Nanobody variants against a Streptomycetaceae NUDIX hydrolase

The target was a NUDIX hydrolase from Streptomycetaceae: MDDLWSEVASGETVLSKSPPLRQIAAVSVIIQVGGRRLVEARQLMANGSVRERNSPPAEKMLPGETPADAARRCLAEELGVDESRVTLDLARAKVATRRTESPSYPGLTTSYRLWTIPAEVSGLPAADFTTDEAFGDKHAAVSTHYWEWRRATGRIWRLWR

The starting nanobody, numbered sequentially along the chain, was: EVQLQASGGGLVQAGGSLRLSCAASRSISDFLEWGWYRQAPGKQRELVASITRDGTTDYPDSVKGRFAISRDNAENTVYLQMNSLKPEDTAVYYCNTKVTSRIRFWGQGTQVTVSS

The predicted pose of the binder on its target:
């Protein structure tokens, strides 16, 4: 209980009143070119370890942030692209909710609200590429992002089933 | 569509030399930096040599004095001269170019194997 209250006080977790529900919102940005989708294959961590990802660019939403703002922040942070190079297709954005029971807090359900937003980004390499973490501060746990263009085989909402 | 082609790898005895080449399939007038990286099995990809647009080079201590990066602007080709090779230099060598301050474009690797 103390750990859960610490999470709520920090703004990391939001509890609903009835029933008790941990809420997390995130965005995933779908960039497709020629039938291929941009996927982060893995991350090289600052400590030298490698974390497998195999997912589109994605980011947890901050309190008060819209899905569009979170998507733009995600692309700026992970790909180093500014707003002038990004076009979001908000009309085709999808949202899905998934609920799970937390192993750390038995009896407490976590609700994940997952936004999937199609986007066009100009100036990306046509082949696989990497990005170096631009901020270079002590909070950056990731040093390098590995990006691959993979064949898209489904509709956007199928990525979150 | 721009491709980087690394070549010149092979098998060499310890103490020997190799010269790697990295050529772009077409001119890249907007590159900021050329680099050589290597990756041994089970290890992370590491910097071996870099050269900026203005000619500034950088090497890790592990290869400094043994390896030299150079470029031929007319041929759009970057070279890595590797001397005094050691078994520890065995790896796949990759070239890249830094297209923006954040984005690196990578070529296919070439295998270098140094026997003792």
């Amino acid at each position: 209980m103390d750990d859960l209250w610490s999470e709520v006080a920090s703004g990391e977790t939001v509890l609903s009143k009835s029933p008790p529900l941990r809420q997390i919102a995130a965005v995933s940005v779908i960039i497709q070119v020629g039938g291929r989708r941009l996927v982060e294959a893995r991350q090289l961590m600052a400590n030298g370890s490698v974390r497998e990802r195999n997912s589109p660019p994605a980011e947890k939403m901050l309190p008060g942030e819209t899905p569009a703002d979170a998507a733009r922040r995600c692309l700026a942070e992970e790909l180093g692209v500014d707003e002038s190079r990004v076009t979001l297709d908000l009309a085709r954005a999808k949202v899905a909710t998934r609920r799970t029971e937390s192993p750390s807090y038995p009896g407490l359900t976590t609700s994940y609200r997952l936004w999937t937003i199609p986007a066009e980004v100009s100036g990306l390499p046509a082949a696989d590429f990497t990005t170096d973490e631009a901020f270079g501060d002590k909070h950056a746990a990731v040093s390098t992002h590995y990006w691959e263009w993979r064949r898209a085989t489904g509709r956007i909402w199928r990525l979150w089933r | 569509e721009v491709q980087l082609q690394a070549s010149g790898g092979g098998l060499v005895q310890a103490g020997g030399s190799l010269r790697l080449s990295c050529a772009a399939s077409r001119s890249i007038s907007d590159f900021l930096e050329w680099g050589w990286y290597r990756q041994a099995p089970g290890k992370q990809r590491e910097l071996v040599a870099s050269i900026t647009r203005d000619g500034t080079t950088d090497y890790p201590d592990s290869v400094k004095g043994r390896f030299a990066i150079s470029r031929d602007n007319a041929e759009n080709t970057v070279y890595l001269q590797m001397n005094s090779l050691k078994p520890e230099d065995t790896a796949v060598y990759y070239c890249n170019t830094k297209v923006t301050s954040r984005i690196r474009f990578w070529g296919q690797g070439t295998q270098v194997t140094v026997s003792s």

All structures and binding outcomes described here were predicted by computation, and none was measured.

The first variant, R102I+I103V+F105L in CDR3, ranked lower than the starting design, which remained the parent. In the parent, binder Arg102 hydrogen-bonded to the backbone of target Glu77 and Asp132, binder Ile103 rested on target Pro125 and Phe129, and binder Phe105 lay against target Ala127. The variant could not be placed reliably on the target, and the loss could not be assigned to any one mutation.

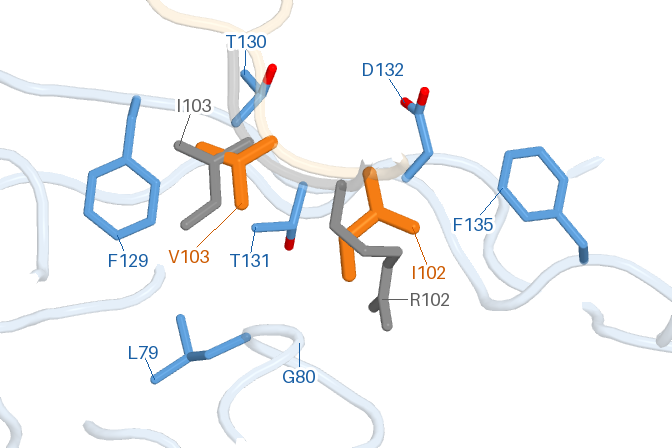
R102I and I103V are shown near target Leu79, Gly80, Phe129 and Asp132, with old side chains in gray, new ones in orange and target residues in blue. Dashes in these pictures mark polar contacts in a single prediction; the text goes by what most predictions agree on, which may be fewer bonds.

I103L alone was predicted to destabilize the complex. The packing of binder Ile103 against target Pro125 and Phe129 gave way to an uncertain binding mode. Leucine has the same size and similar hydrophobicity but branches farther from the backbone, so this nonpolar patch may be sensitive to side-chain shape.

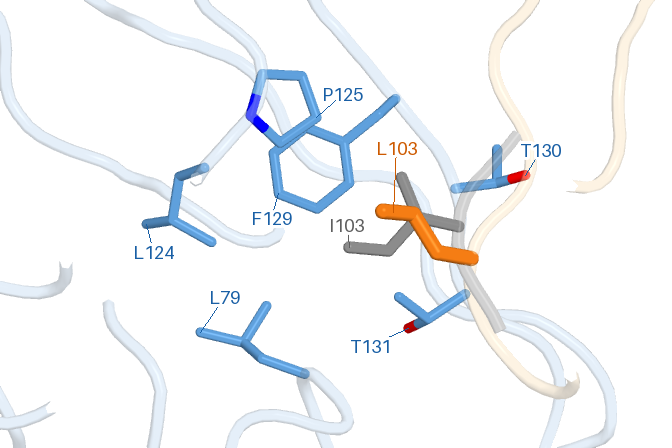
I103L is shown with target Leu79, Leu124, Pro125 and Phe129.

F105L was predicted to be beneficial, and this variant became the parent. Binder Phe105 had packed against target Ala127, whereas Leu105 only grazed target Pro125, Ala127 and Asp128. These light contacts did not clearly account for the gain, although a smaller aliphatic side chain may fit beside this target loop more easily than a rigid ring.

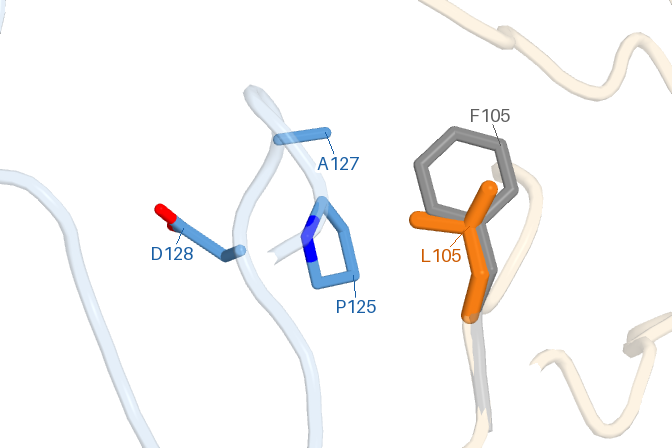
F105L is shown beside target Pro125, Ala127 and Asp128.

R102N was predicted to weaken binding greatly. In the new parent, binder Arg102 hydrogen-bonded to the backbone of target Ala76, Glu77 and Asp132, lay against target Gly80 and Asp132, and paired its main chain with that of Asp132. No dependable arrangement emerged with asparagine. Arginine can donate hydrogen bonds to carbonyls at the end of a helix from some distance, and asparagine probably lacked that reach.

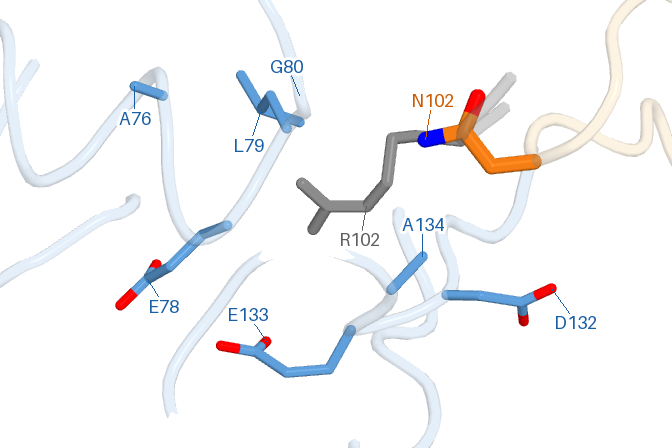
R102N is shown among target Ala76, Glu78, Gly80 and Asp132.

The R102T+R104K variant ranked far lower than the parent. Binder Arg104 had formed a salt bridge with target Asp132 and a main-chain hydrogen bond with target Thr130, both on a strand. With the two arginines replaced, the nanobody's position was uncertain. Lysine kept the charge at 104 without the forked guanidinium group, and threonine at 102 was probably too short to reach the target helix, but their effects were not separated.

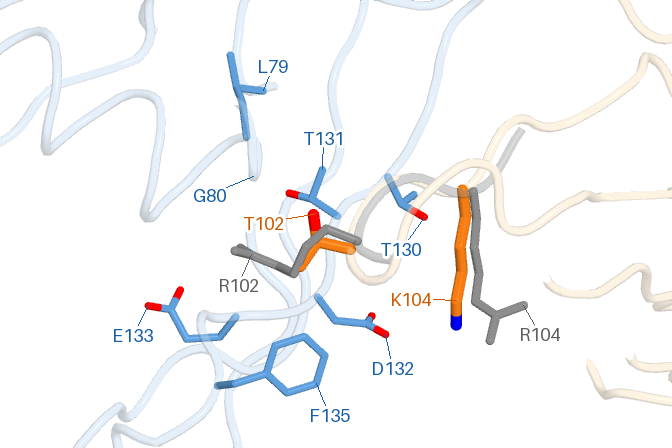
R102T and R104K are shown with target Gly80, Thr130 and Asp132.

T100D, also in CDR3, was predicted to be deleterious. Neither threonine nor aspartate at this binder position kept a steady contact with the target, so the contacts did not explain the result. The added negative charge may have affected the conformation of the loop.

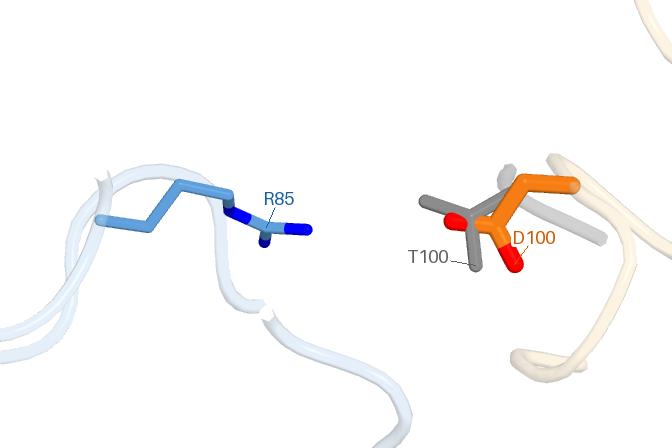
T100D is shown with target Arg85.

R102N+L105T ranked lower than the parent. Binder Asn102 kept the main-chain hydrogen bond to target Asp132 but lost the arginine's other hydrogen bonds and its packing, which supported a role for the long side chain. Binder Thr105 brushed only target Pro125. The penalty was smaller than for R102N alone, suggesting that threonine softened it, though the contacts did not show how.

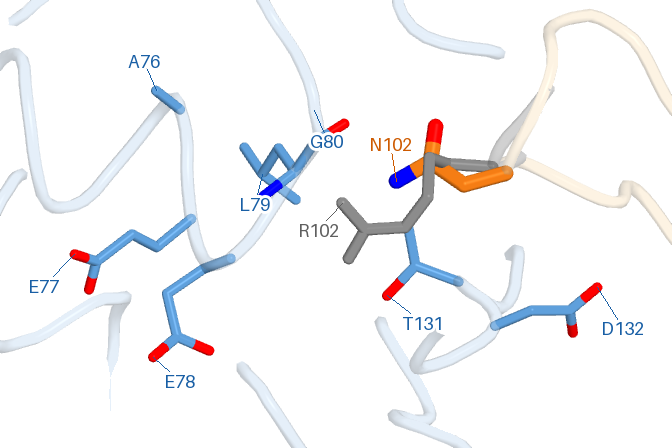
R102N is shown near target Ala76, Glu77, Gly80 and Asp132.

R104H was predicted to weaken binding. Binder His104 retained the main-chain bond to target Thr130, but the salt bridge to target Asp132 became a hydrogen bond. Elsewhere, binder Glu1 gained a hydrogen bond to the backbone of target Ala126. Histidine is shorter than arginine and mostly uncharged at neutral pH, so the lost charge pairing was the likely cost.

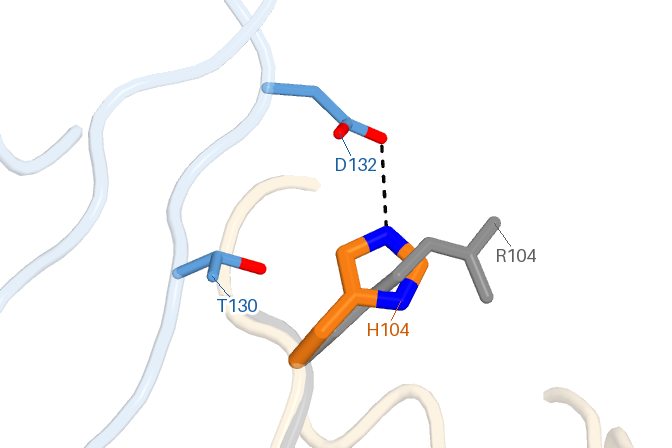
R104H is shown with target Thr130 and Asp132.

L105W was predicted to be severely damaging. Binder Leu105 had made only glancing contact with target Pro125, Ala127 and Asp128, yet tryptophan left the complex without a well-defined geometry. Together with the earlier preference for leucine over phenylalanine, this suggested that bulky aromatic rings were poorly accommodated beside that loop.

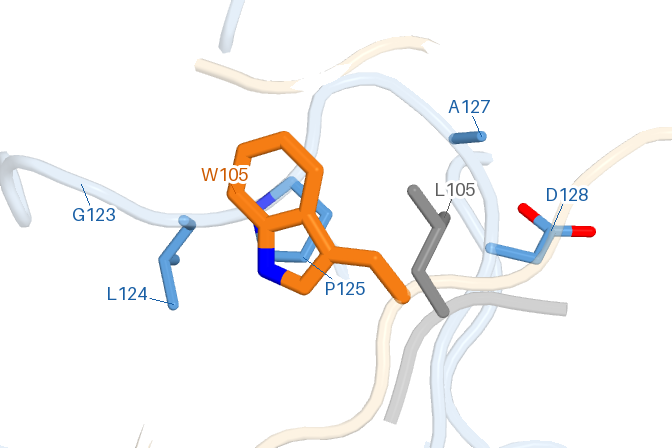
L105W is shown beside target Leu124, Pro125, Ala127 and Asp128.

For R102Q+L105F, the prediction was a strongly destabilized complex. Neither the bonds from binder Arg102 to the target helix nor the light contacts of Leu105 had a reliably modelled replacement. Glutamine can donate hydrogen bonds but lacks arginine's length and charge, and L105F reversed an earlier gain, so both mutations may have contributed.

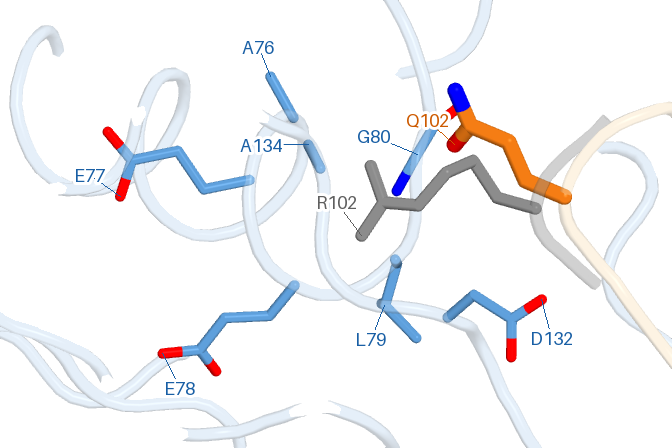
R102Q is shown among target Ala76, Glu77, Gly80 and Asp132.

W34M+D58N+S101A, spread across CDR1, CDR2 and CDR3 respectively, was predicted to stabilize the complex and joined F105L in the parent. None of these binder positions touched the target consistently, before or after mutation. However, binder Gln44 in the framework gained packing against target Val50, and binder Arg104 against target Asp132. The benefit may have been indirect, through a shift in how the nanobody sat, and no single mutation could be credited.

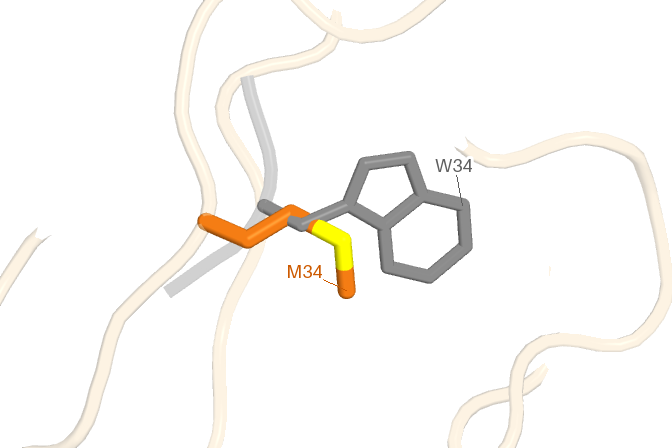
W34M is shown with no target residue close enough to be drawn.

K98L+I103G+L105R, all in CDR3, ranked far below this new parent. Binder Lys98 had lightly contacted target Asp132, binder Ile103 had covered target Pro125 and Phe129, and binder Leu105 had by now settled against that same proline. The variant had no trustworthy placement. It removed a positive charge near an aspartate, deleted a hydrophobic side chain and put a charge beside a nonpolar ring, any of which could have hurt.

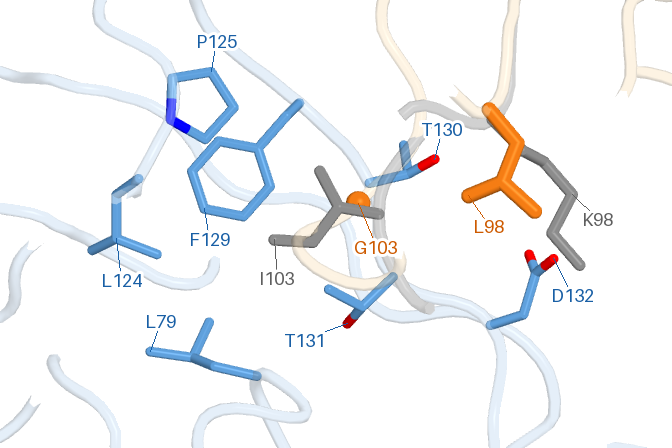
I103G and K98L are overlaid on the parent's pose, with target Pro125, Phe129 and Asp132.

K98G+R102Q+R104Q was predicted to be highly deleterious. In the parent, binder Lys98, Arg102 and Arg104 all contacted target Asp132 to some degree, and Arg102 also reached target Glu77, Gly80, Glu133 and Ala134. With these positive charges gone, no convincing binding mode remained. This was consistent with an acidic site favoring a basic CDR3, although glycine may also have loosened the loop.

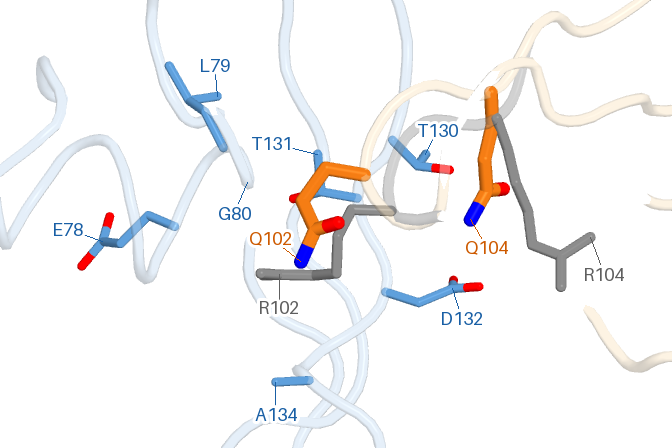
R102Q and R104Q are overlaid on the parent's pose, with target Glu78, Gly80, Thr130 and Asp132.

R102N, repeated on the updated parent, was again predicted to weaken binding sharply. Binder Arg102 had linked the backbones of target Glu77 and Asp132, and the asparagine variant could not be positioned with confidence. The mutations acquired since the earlier attempt had apparently not relieved the dependence on this arginine.

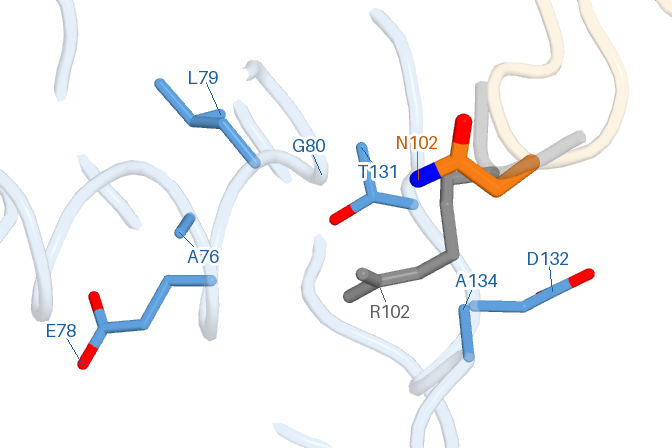
R102N is shown with target Ala76, Gly80, Asp132 and Ala134.

L32P+V99I was predicted to strengthen binding, and both mutations were carried forward. In CDR3, binder Val99 had made no lasting contact, whereas Ile99 packed against target Pro125. Binder Gln44 also gained packing against target Leu44. Isoleucine's extra carbon plausibly let it reach the proline ring already contacted by binder Ile103 and Leu105. Binder position 32 in CDR1 had no steady contact in either form, but proline may have stiffened that loop, so the gain belonged to the pair.

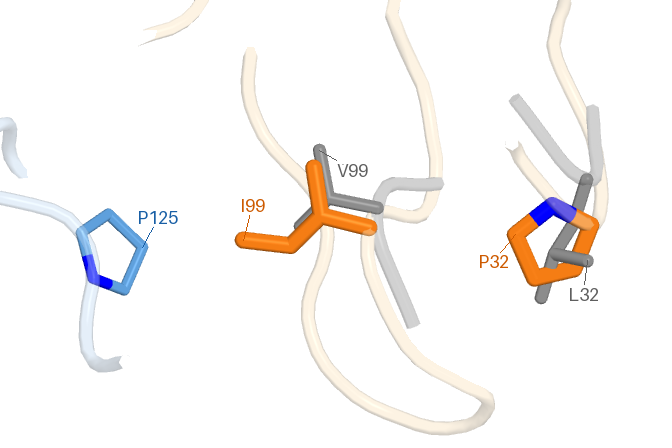
V99I and L32P are shown with target Pro125.

I99P+R102G+R104T was predicted to destabilize the complex severely. It replaced binder Ile99 on target Pro125, binder Arg102 at the target helix and binder Arg104 in the salt bridge with target Asp132, and the resulting interface was unresolved. Besides removing those side chains, the mutations may have reshaped CDR3, since proline restricts the backbone and glycine frees it.

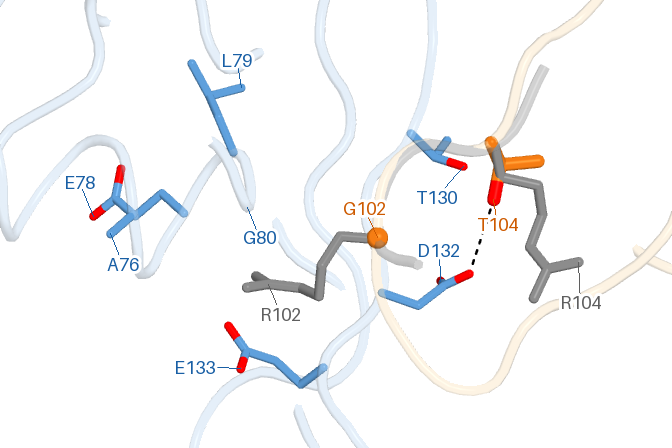
R102G and R104T are shown near target Ala76, Gly80, Thr130 and Asp132.

T100Y ranked lower than the parent. Binder Thr100 had no persistent partner, while Tyr100 lay against target Arg85. At the same time, binder Arg102 lost its packing against target Gly80, and binder Leu105 lost its packing against target Pro125. The ring may have gained its contact by pulling CDR3 away from more useful ones.

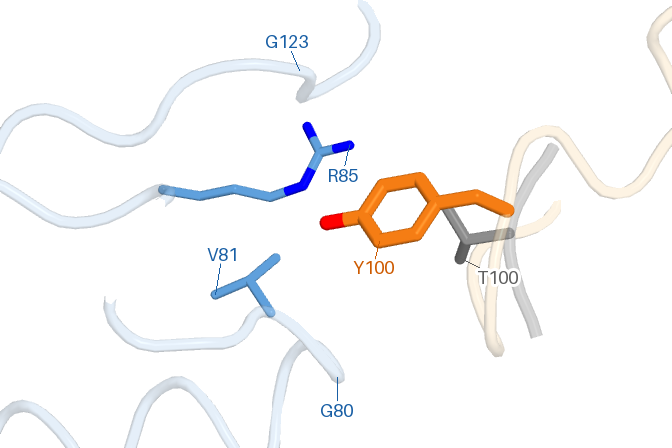
T100Y is shown with target Gly80, Val81, Arg85 and Gly123.

I99K+I103L+R104L was predicted to be very damaging. The parent's nonpolar contacts from Ile99 and Ile103 around target Pro125, and its Arg104 salt bridge to target Asp132, gave way to a poorly defined complex. Lysine brought charge to a nonpolar patch and leucine at 104 could not pair with aspartate, while I103L had been unfavorable on the starting design. Each may have played a part.

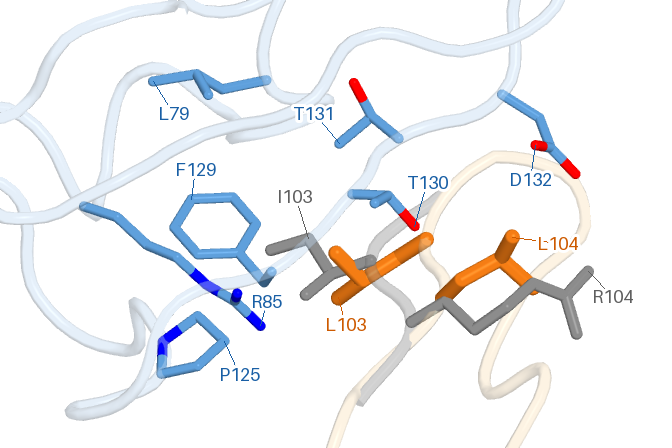
I103L and R104L are shown with target Pro125, Phe129, Thr130 and Asp132.

The best design carried L32P+W34M+D58N+V99I+S101A+F105L, had a confidently predicted interface and ranked far higher than the start: EVQLQASGGGLVQAGGSLRLSCAASRSISDFPEMGWYRQAPGKQRELVASITRDGTTNYPDSVKGRFAISRDNAENTVYLQMNSLKPEDTAVYYCNTKITARIRLWGQGTQVTVSS

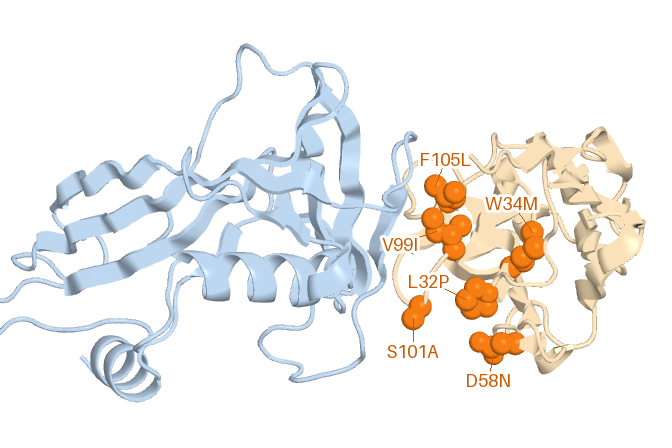
The whole final complex is shown with the target in pale blue, the binder in pale orange and the side chains that differ from the start as orange spheres.

Overall, the predictions favored a CDR3 that paired its main chain with target Thr130 and Asp132 and presented long, basic side chains. Binder Arg102 reached the backbone of target Ala76, Glu77 and Asp132, while binder Arg104 and Lys98 formed salt bridges with target Asp132 in the best design. Single mutations supported both arginines, but Lys98 was only changed in combinations.

Around target Pro125, the predictions favored medium-sized aliphatic side chains: binder Ile103, which also met target Phe129, binder Leu105 and, less certainly, binder Ile99. The framework added contacts that were never tested by mutation, with Trp106 on target Thr130, Gln44 on target Leu44 and Val50, and Glu1 on target Pro125 and Ala126. The mutations at binder positions 32, 34, 58 and 101 were favored only within their groups.

The predictions argued against shortening or neutralizing binder Arg102 or Arg104, changing the shape of Ile103, placing an aromatic ring at 105, or replacing Thr100 with aspartate or tyrosine.